# Mutational analysis of a nanobody designed against a Nitrospinota methyltransferase-domain protein

The starting design was a 126-residue nanobody modelled against a methyltransferase type 12 domain-containing protein from Nitrospinota. Its three binding loops (CDR1 to CDR3) lay across target helices and adjoining loops, beside a strand.

Target sequence: MDQYTNSTVFSDKVPMPKSFDSYSKNYNERVNNAIRQTGYDVDNLVSAKLYKLRSLFPSLLEKPFRLLDFGCGVGNLYRQVADFLPTAIYTGVDPSKDSILKARSRYHRDADFQEHDSKEWEAKGYDLVFSAGVFHHIPHAEHIRLINKLSSLLNKGGRLVIWEHNPLNPITQKIVKDCPFDEDAVLVPSKDLESHFTQVPLSNVQIIYTTFFPKFLSALNFMDPYLGWLPFGGQYLVTGQKN

Starting nanobody sequence: QVQLVESGGGSVQAGGSLRLSCAASGNISSFRAMGWFRQAPGKEREGVAALFIKFGDTYYADSVKGRFTVSLDNAKNTVYLQMNSLKPEDTALYYCAASDYHPGARRFSTEGYDYWGQGTQVTVSA

Numbering is sequential along each chain and follows no antibody scheme. In CDR2, Phe55 rested against target Tyr51, Arg54, Asp83 and Phe84, the last two also meeting binder Lys54. Binder Phe52, Asp57 and Tyr59 gathered around target Pro86. In CDR1, Arg32 formed a salt bridge with target Asp83, while CDR3 reached target Ala82, Pro86, Arg109 and Asp110.

All structures, and every gain, loss or lack of effect described here, were computed rather than measured. Each step was made from, and compared with, the best design so far, called the reference.

## Step 1

Phenylalanine 55 was mutated to valine and aspartate 57 to tyrosine. Phe55 had contacted target Tyr51, Arg54, Asp83 and Phe84, and Asp57 had formed a salt bridge with target Arg54 while touching Pro86.

The predicted effect was strongly negative, and the reference stood. No reliable binding pose emerged. Valine probably could not cover the surface occupied by the ring, and tyrosine lacks the charge that complemented Arg54, but their effects were not separated.

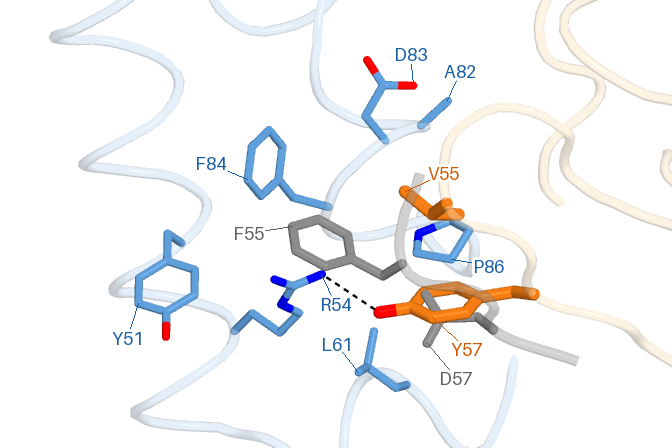
Phe55 to valine and Asp57 to tyrosine, with old side chains gray, new ones orange and target residues, including Tyr51, Arg54 and Phe84, blue. Dashes in these pictures mark polar contacts in a single prediction; the text counts only contacts that most of the models share.

## Step 2

In CDR3, glycine 104 was changed to methionine and alanine 105 to valine. The original residues had only grazed target Pro86 and Ile89, respectively.

The pair was predicted to be neutral and was not kept. Met104 lay against target Ala82 and Pro86, and Val105 against Pro64 and Thr87. Binder Asp57 and Tyr59 lost their packing on Pro86, which may have offset the added nonpolar contact.

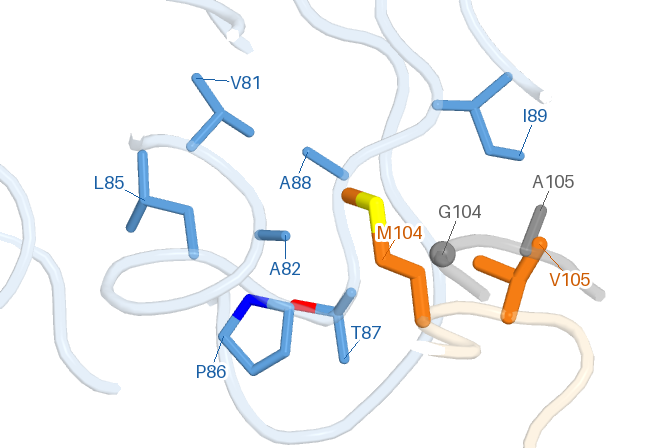
Gly104 to methionine and Ala105 to valine, with target Ala82, Pro86, Thr87 and Ile89.

## Step 3

This step combined arginine 32 to histidine with tyrosine 101 to methionine. Arg32 had paired with target Asp83, and Tyr101 had both packed against and hydrogen-bonded to target Arg109.

The mutations were predicted to diminish binding and were dropped. His32 made a hydrogen bond to Asp83 in place of the salt bridge, and Met101 scarcely reached Arg109. Histidine is mostly uncharged, so weaker attraction to the carboxylate may have contributed.

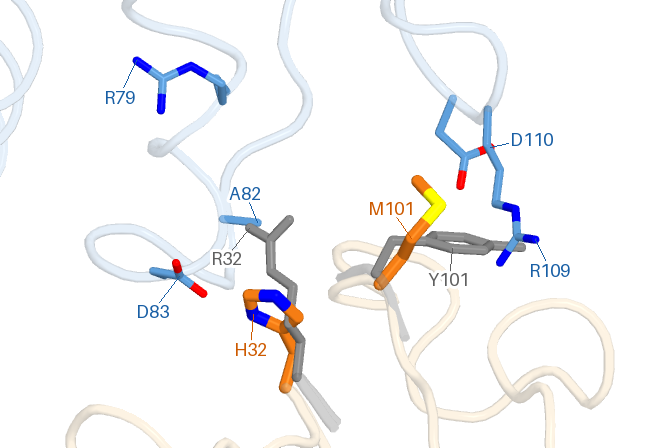
Arg32 to histidine and Tyr101 to methionine, with target Arg79, Asp83 and Arg109.

## Step 4

Tyrosine 101 was mutated to lysine and histidine 102 to phenylalanine. Tyr101 had engaged target Arg109, while His102 had hydrogen-bonded to the target Ala82 backbone and rested on Ala82 and Pro86.

The combination was computed to be highly unfavorable and was discarded. The nanobody could not be placed with confidence. Possible causes were a positive charge near Arg109 and the inability of phenylalanine to replace the histidine hydrogen bond.

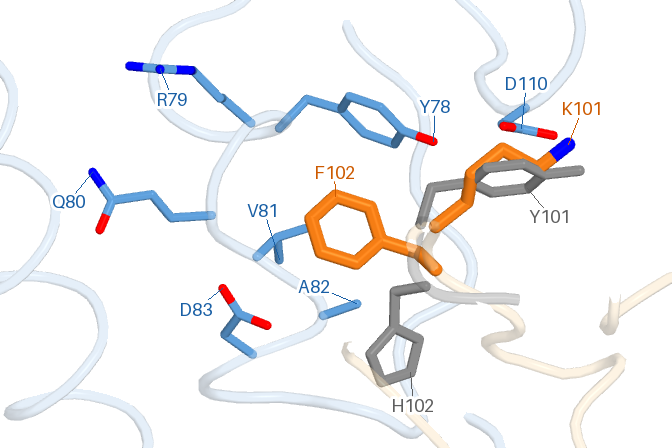
Tyr101 to lysine and His102 to phenylalanine, with target Tyr78, Ala82 and Asp110.

## Step 5

Tyrosine 101 to isoleucine was paired with glycine 104 to leucine. The tyrosine had lain against target Arg109, and the glycine had brushed target Pro86.

Predicted binding diminished sharply, leaving the reference unchanged. With no dependable pose, contacts could not explain the result. Bulk at position 104 seemed an incomplete explanation, since methionine had been tolerated there in step 2.

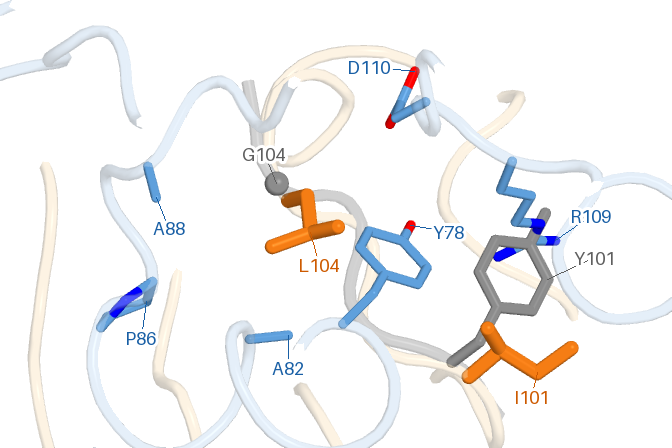
Tyr101 to isoleucine and Gly104 to leucine, with target Ala82, Pro86 and Arg109.

## Step 6

Alanine 105 was changed to arginine and arginine 106 to glycine. Ala105 had lightly touched target Ile89, and Arg106 had formed a salt bridge with target Asp110.

This pair was predicted to be severely deleterious and was not retained. No credible pose was obtained. A long, charged side chain at 105 may have suited the nonpolar surroundings of Ile89 poorly, although neither mutation was tested alone.

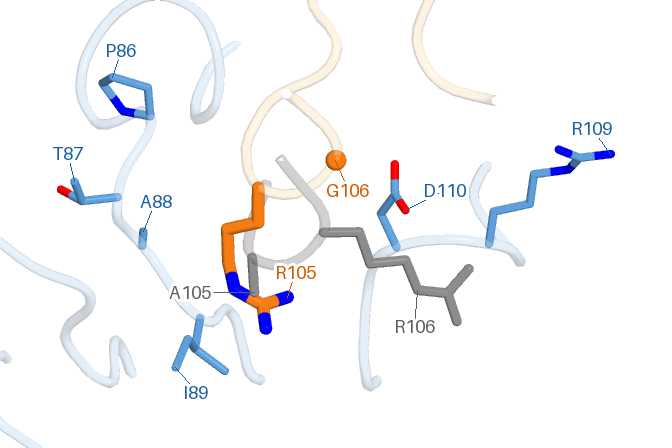
Ala105 to arginine and Arg106 to glycine, with target Ile89, Arg109 and Asp110.

## Step 7

The mutations were tyrosine 59 to phenylalanine and glutamate 111 to lysine. Tyr59 had hydrogen-bonded to the target Leu61 backbone and packed against Pro86 and Thr87. Glu111 had made marginal contact with target Arg109.

The predicted effect was negative, so the reference remained. Phe59 preserved the ring packing but lacked the hydroxyl for the hydrogen bond, and Lys111 found no stable partner. The missing bond, the charge reversal near Arg109, or both could have been responsible.

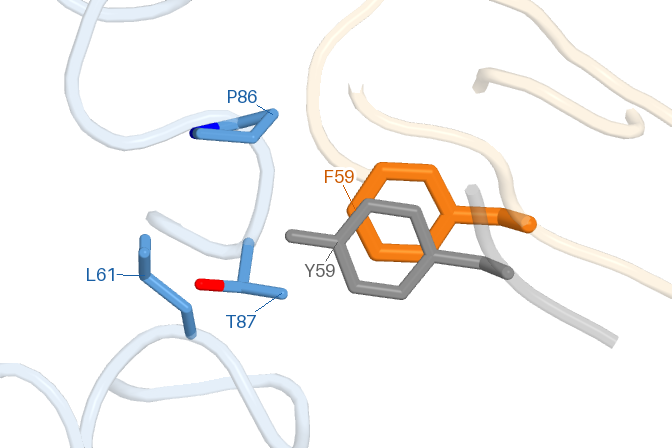
Tyr59 to phenylalanine, with target Leu61, Pro86 and Thr87.

## Step 8

Arginine 106 was mutated to glycine and arginine 107 to proline. Binder Arg106 had packed against target Asp110 in a salt bridge, whereas Arg107 had only skimmed target Pro64, Pro86 and Thr87.

The pair was predicted to boost binding, and this variant became the reference. The salt bridge was gone, but CDR3 now made backbone-to-backbone hydrogen bonds with the target strand, from Gly106 to target Ala88 and from Gly104 to target Tyr90. The binder Pro103 backbone also bonded to target Tyr78. Pro107 touched the target only lightly, and binder Arg32 came near the like charge of target Arg79.

Glycine permits unusual backbone angles and proline restricts them, so together they may have shaped the loop to fit the strand. Gly106 had also appeared in step 6, which suggests that its value depended on its neighbors.

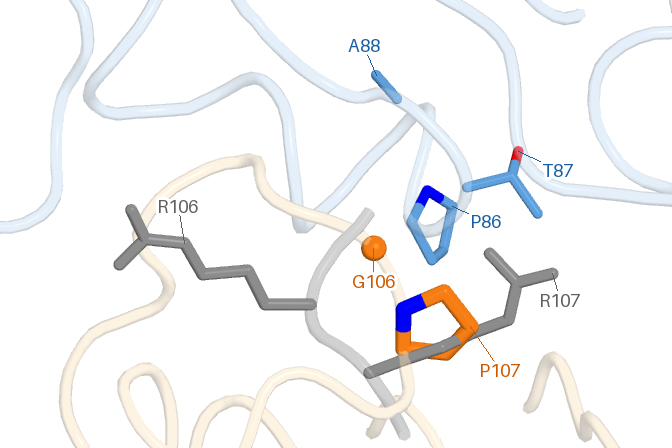
Arg106 to glycine and Arg107 to proline, with the old binder laid onto the new pose beside target Pro86, Thr87 and Ala88.

## Step 9

Tyrosine 101 was changed to tryptophan and proline 103 to leucine. In the new reference, Tyr101 had no persistent target contact, and the Pro103 backbone bonded to target Tyr78.

The computed effect was negligible, and neither mutation was kept. Trp101 packed against target Tyr107, but Leu103 merely grazed target Ala82, and binder His102 lost its packing there. The new aromatic contact may have been balanced by this loss and that of the Tyr78 bond.

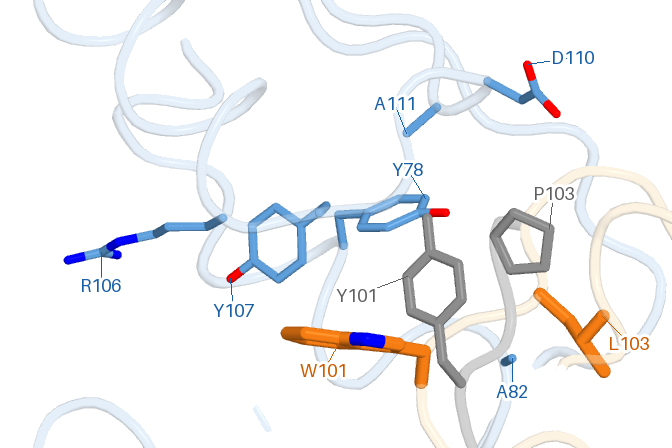
Tyr101 to tryptophan and Pro103 to leucine, with target Tyr78, Ala82 and Tyr107.

## Step 10

Tyrosine 59 to asparagine accompanied glycine 106 to serine. Tyr59 had contacted target Leu61, Pro86 and Thr87, and Gly106 had bonded to the target Ala88 backbone.

A large negative effect was predicted, and the variant was set aside. Its pose was uncertain. Asparagine was probably too short to replace the tyrosine, and serine may have disfavored the backbone shape adopted by glycine.

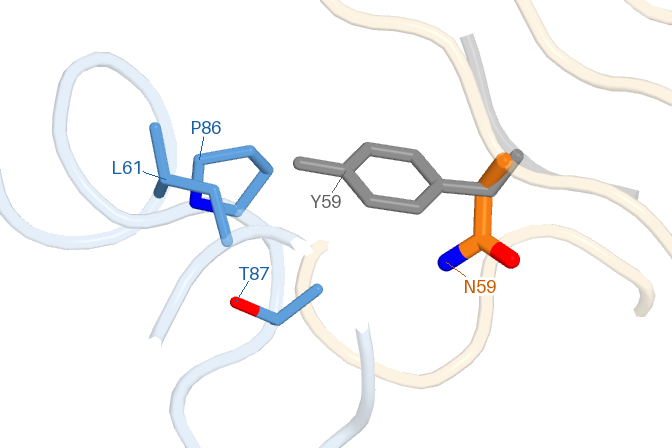
Tyr59 to asparagine, with target Leu61, Pro86 and Thr87.

## Step 11

Histidine 102 was mutated to leucine and alanine 105 to tryptophan. His102 had rested on target Ala82, and Ala105 had just reached target Ala88 and Ile89.

These mutations were computed to be very unfavorable and were not carried forward. No trustworthy pose resulted. Tryptophan, placed between the strand-bonded glycines, may have crowded the backbone pairing, though losing the histidine could also have mattered.

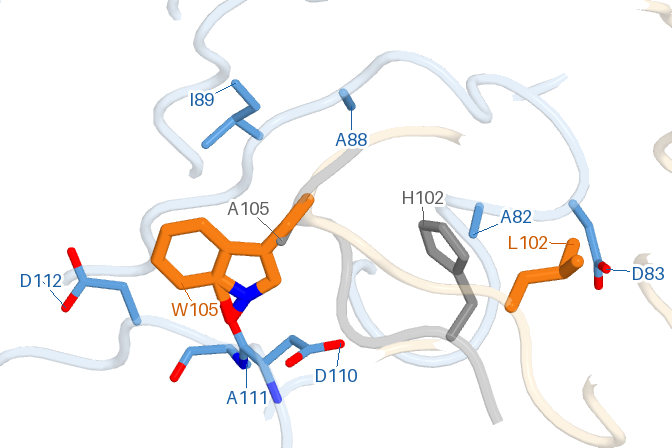
His102 to leucine and Ala105 to tryptophan, with target Ala82, Ala88 and Ile89.

## Step 12

This step changed lysine 54 to tyrosine and tyrosine 101 to glycine. Lys54 had lain against target Asp83 and Phe84, while Tyr101 had no regular partner.

The pair was predicted to diminish binding greatly, and the reference held. The complex could not be modelled reliably. A rigid ring may have fitted poorly where a flexible, positive side chain had bordered Asp83, or glycine may have loosened CDR3.

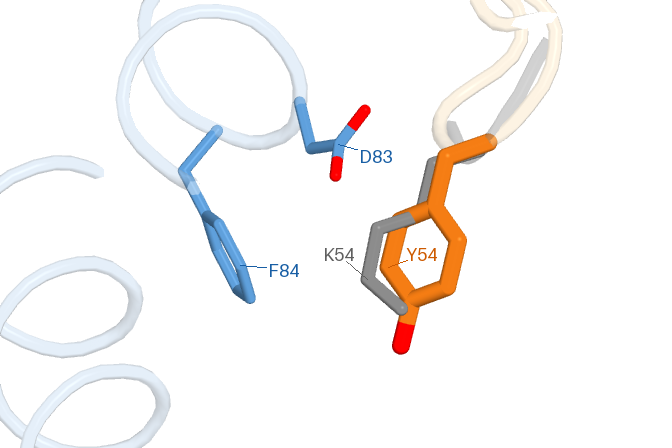
Lys54 to tyrosine, with the variant laid onto the earlier design's pose beside target Asp83 and Phe84.

## Step 13

Phenylalanine 52 was mutated to isoleucine and aspartate 57 to lysine. Both had contacted target Pro86, and Asp57 had also paired with target Arg54.

The variant was predicted to be strongly deleterious and was dropped. It had no well-defined pose. Lysine would be expected to repel Arg54, and isoleucine lacks the flat aromatic face that packs well on proline, so either could have contributed.

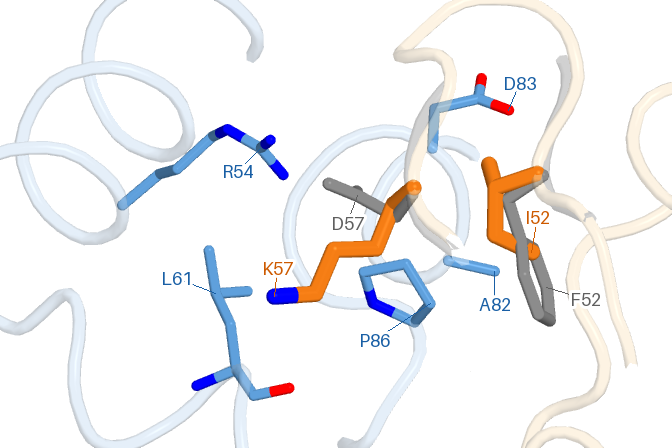
Phe52 to isoleucine and Asp57 to lysine, with the variant laid onto the earlier design's pose beside target Arg54 and Pro86.

## Step 14

Tyrosine 101 was changed to asparagine and alanine 105 to valine. Tyr101 had lacked a lasting target contact, and Ala105 had brushed target Ala88 and Ile89.

The mutations were predicted to be beneficial, and both entered the reference. Asn101 likewise had no steady partner, and Val105 made the same slight contacts, so the contacts did not explain the gain. Valine favors extended backbones and might have supported the strand pairing, which was absent when it was tried in step 2, but its contribution was not isolated.

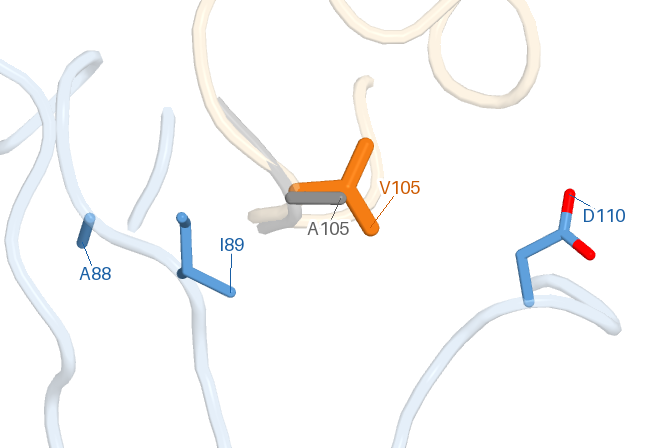
Ala105 to valine, with target Ala88, Ile89 and Asp110.

## Step 15

Proline 103 to tyrosine was combined with glycine 104 to alanine. In this reference, Pro103 only grazed target Tyr78, and Gly104 bonded to the target Tyr90 backbone.

The predicted effect was neutral, and the reference was retained. Tyr103 packed against and hydrogen-bonded to target His108, and Ala104 preserved the Tyr90 bond. Binder His102 gained contacts with target Tyr78 and Arg79, while binder Arg32 lost its packing on target Asp83. That loss may have offset the gains.

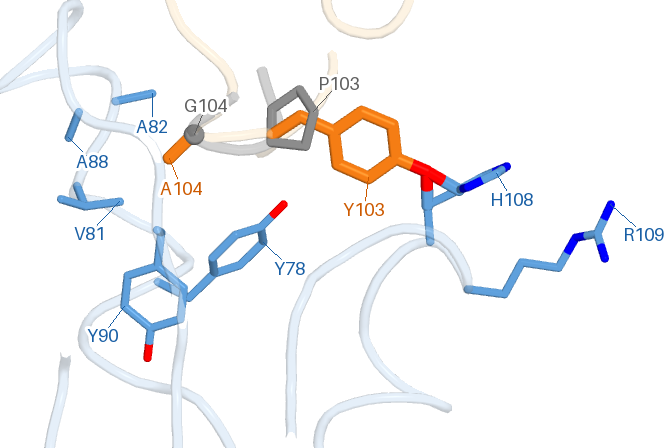
Pro103 to tyrosine and Gly104 to alanine, with target Tyr78, Tyr90 and His108.

## Step 16

Aspartate 57 was mutated to serine and tyrosine 59 to proline. Asp57 had engaged target Arg54 and Pro86, and Tyr59 had contacted target Leu61, Pro86 and Thr87.

The change was computed to be strongly unfavorable and was not adopted. No convincing pose remained. The likely causes were removal of the charge facing Arg54 and of the tyrosine ring and hydroxyl, perhaps compounded by backbone distortion from proline.

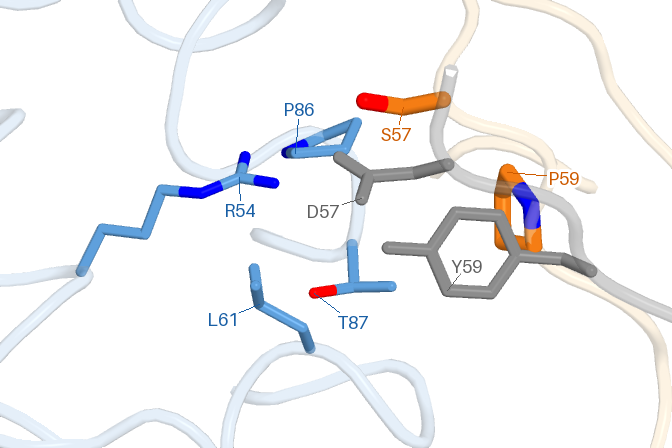
Asp57 to serine and Tyr59 to proline, with target Arg54, Leu61, Pro86 and Thr87.

## Final design and target preferences

The best design came from step 14 and carried tyrosine 101 to asparagine, alanine 105 to valine, arginine 106 to glycine and arginine 107 to proline. It was computed to be far more favorable than the starting design, and its interface was predicted with confidence.

Final nanobody sequence: QVQLVESGGGSVQAGGSLRLSCAASGNISSFRAMGWFRQAPGKEREGVAALFIKFGDTYYADSVKGRFTVSLDNAKNTVYLQMNSLKPEDTALYYCAASDNHPGVGPFSTEGYDYWGQGTQVTVSA

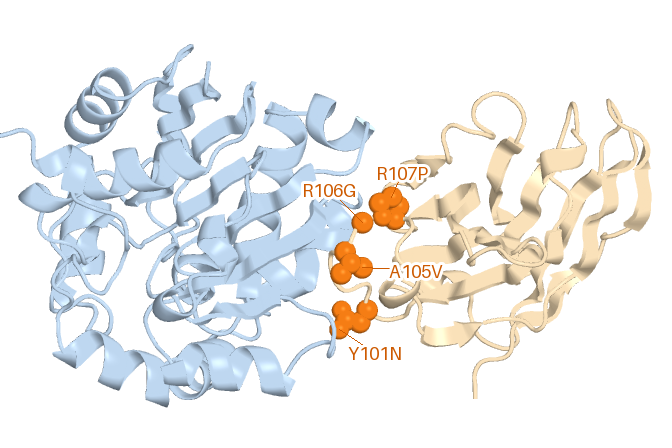
The whole final complex, with the target pale blue, the binder pale orange and side chains that differ from the start as orange spheres.

The predictions favored an intact CDR2: aromatic rings at 52 and 59 against target Pro86, a hydroxyl at 59 for the target Leu61 backbone, and phenylalanine at 55 against the helical surface around target Tyr51 and Phe84. They also favored complementary charges, with Asp57 facing target Arg54 and with Arg32 and Lys54 beside target Asp83. Every step that altered one of these binder residues was computed to be unfavorable, although paired mutations left the individual contributions uncertain.

In CDR3, the predictions favored backbone pairing from positions 104 and 106 to target Tyr90 and Ala88 over the original salt bridges. This pairing was seen with glycine or alanine at 104, alanine or valine at 105, glycine at 106 and proline at 107. Added aromatic contacts at 101 or 103 brought no net predicted gain. The computed results argued against shrinking the CDR2 rings, removing or reversing the charge at 57, placing arginine or tryptophan at 105, or replacing His102 with a nonpolar residue.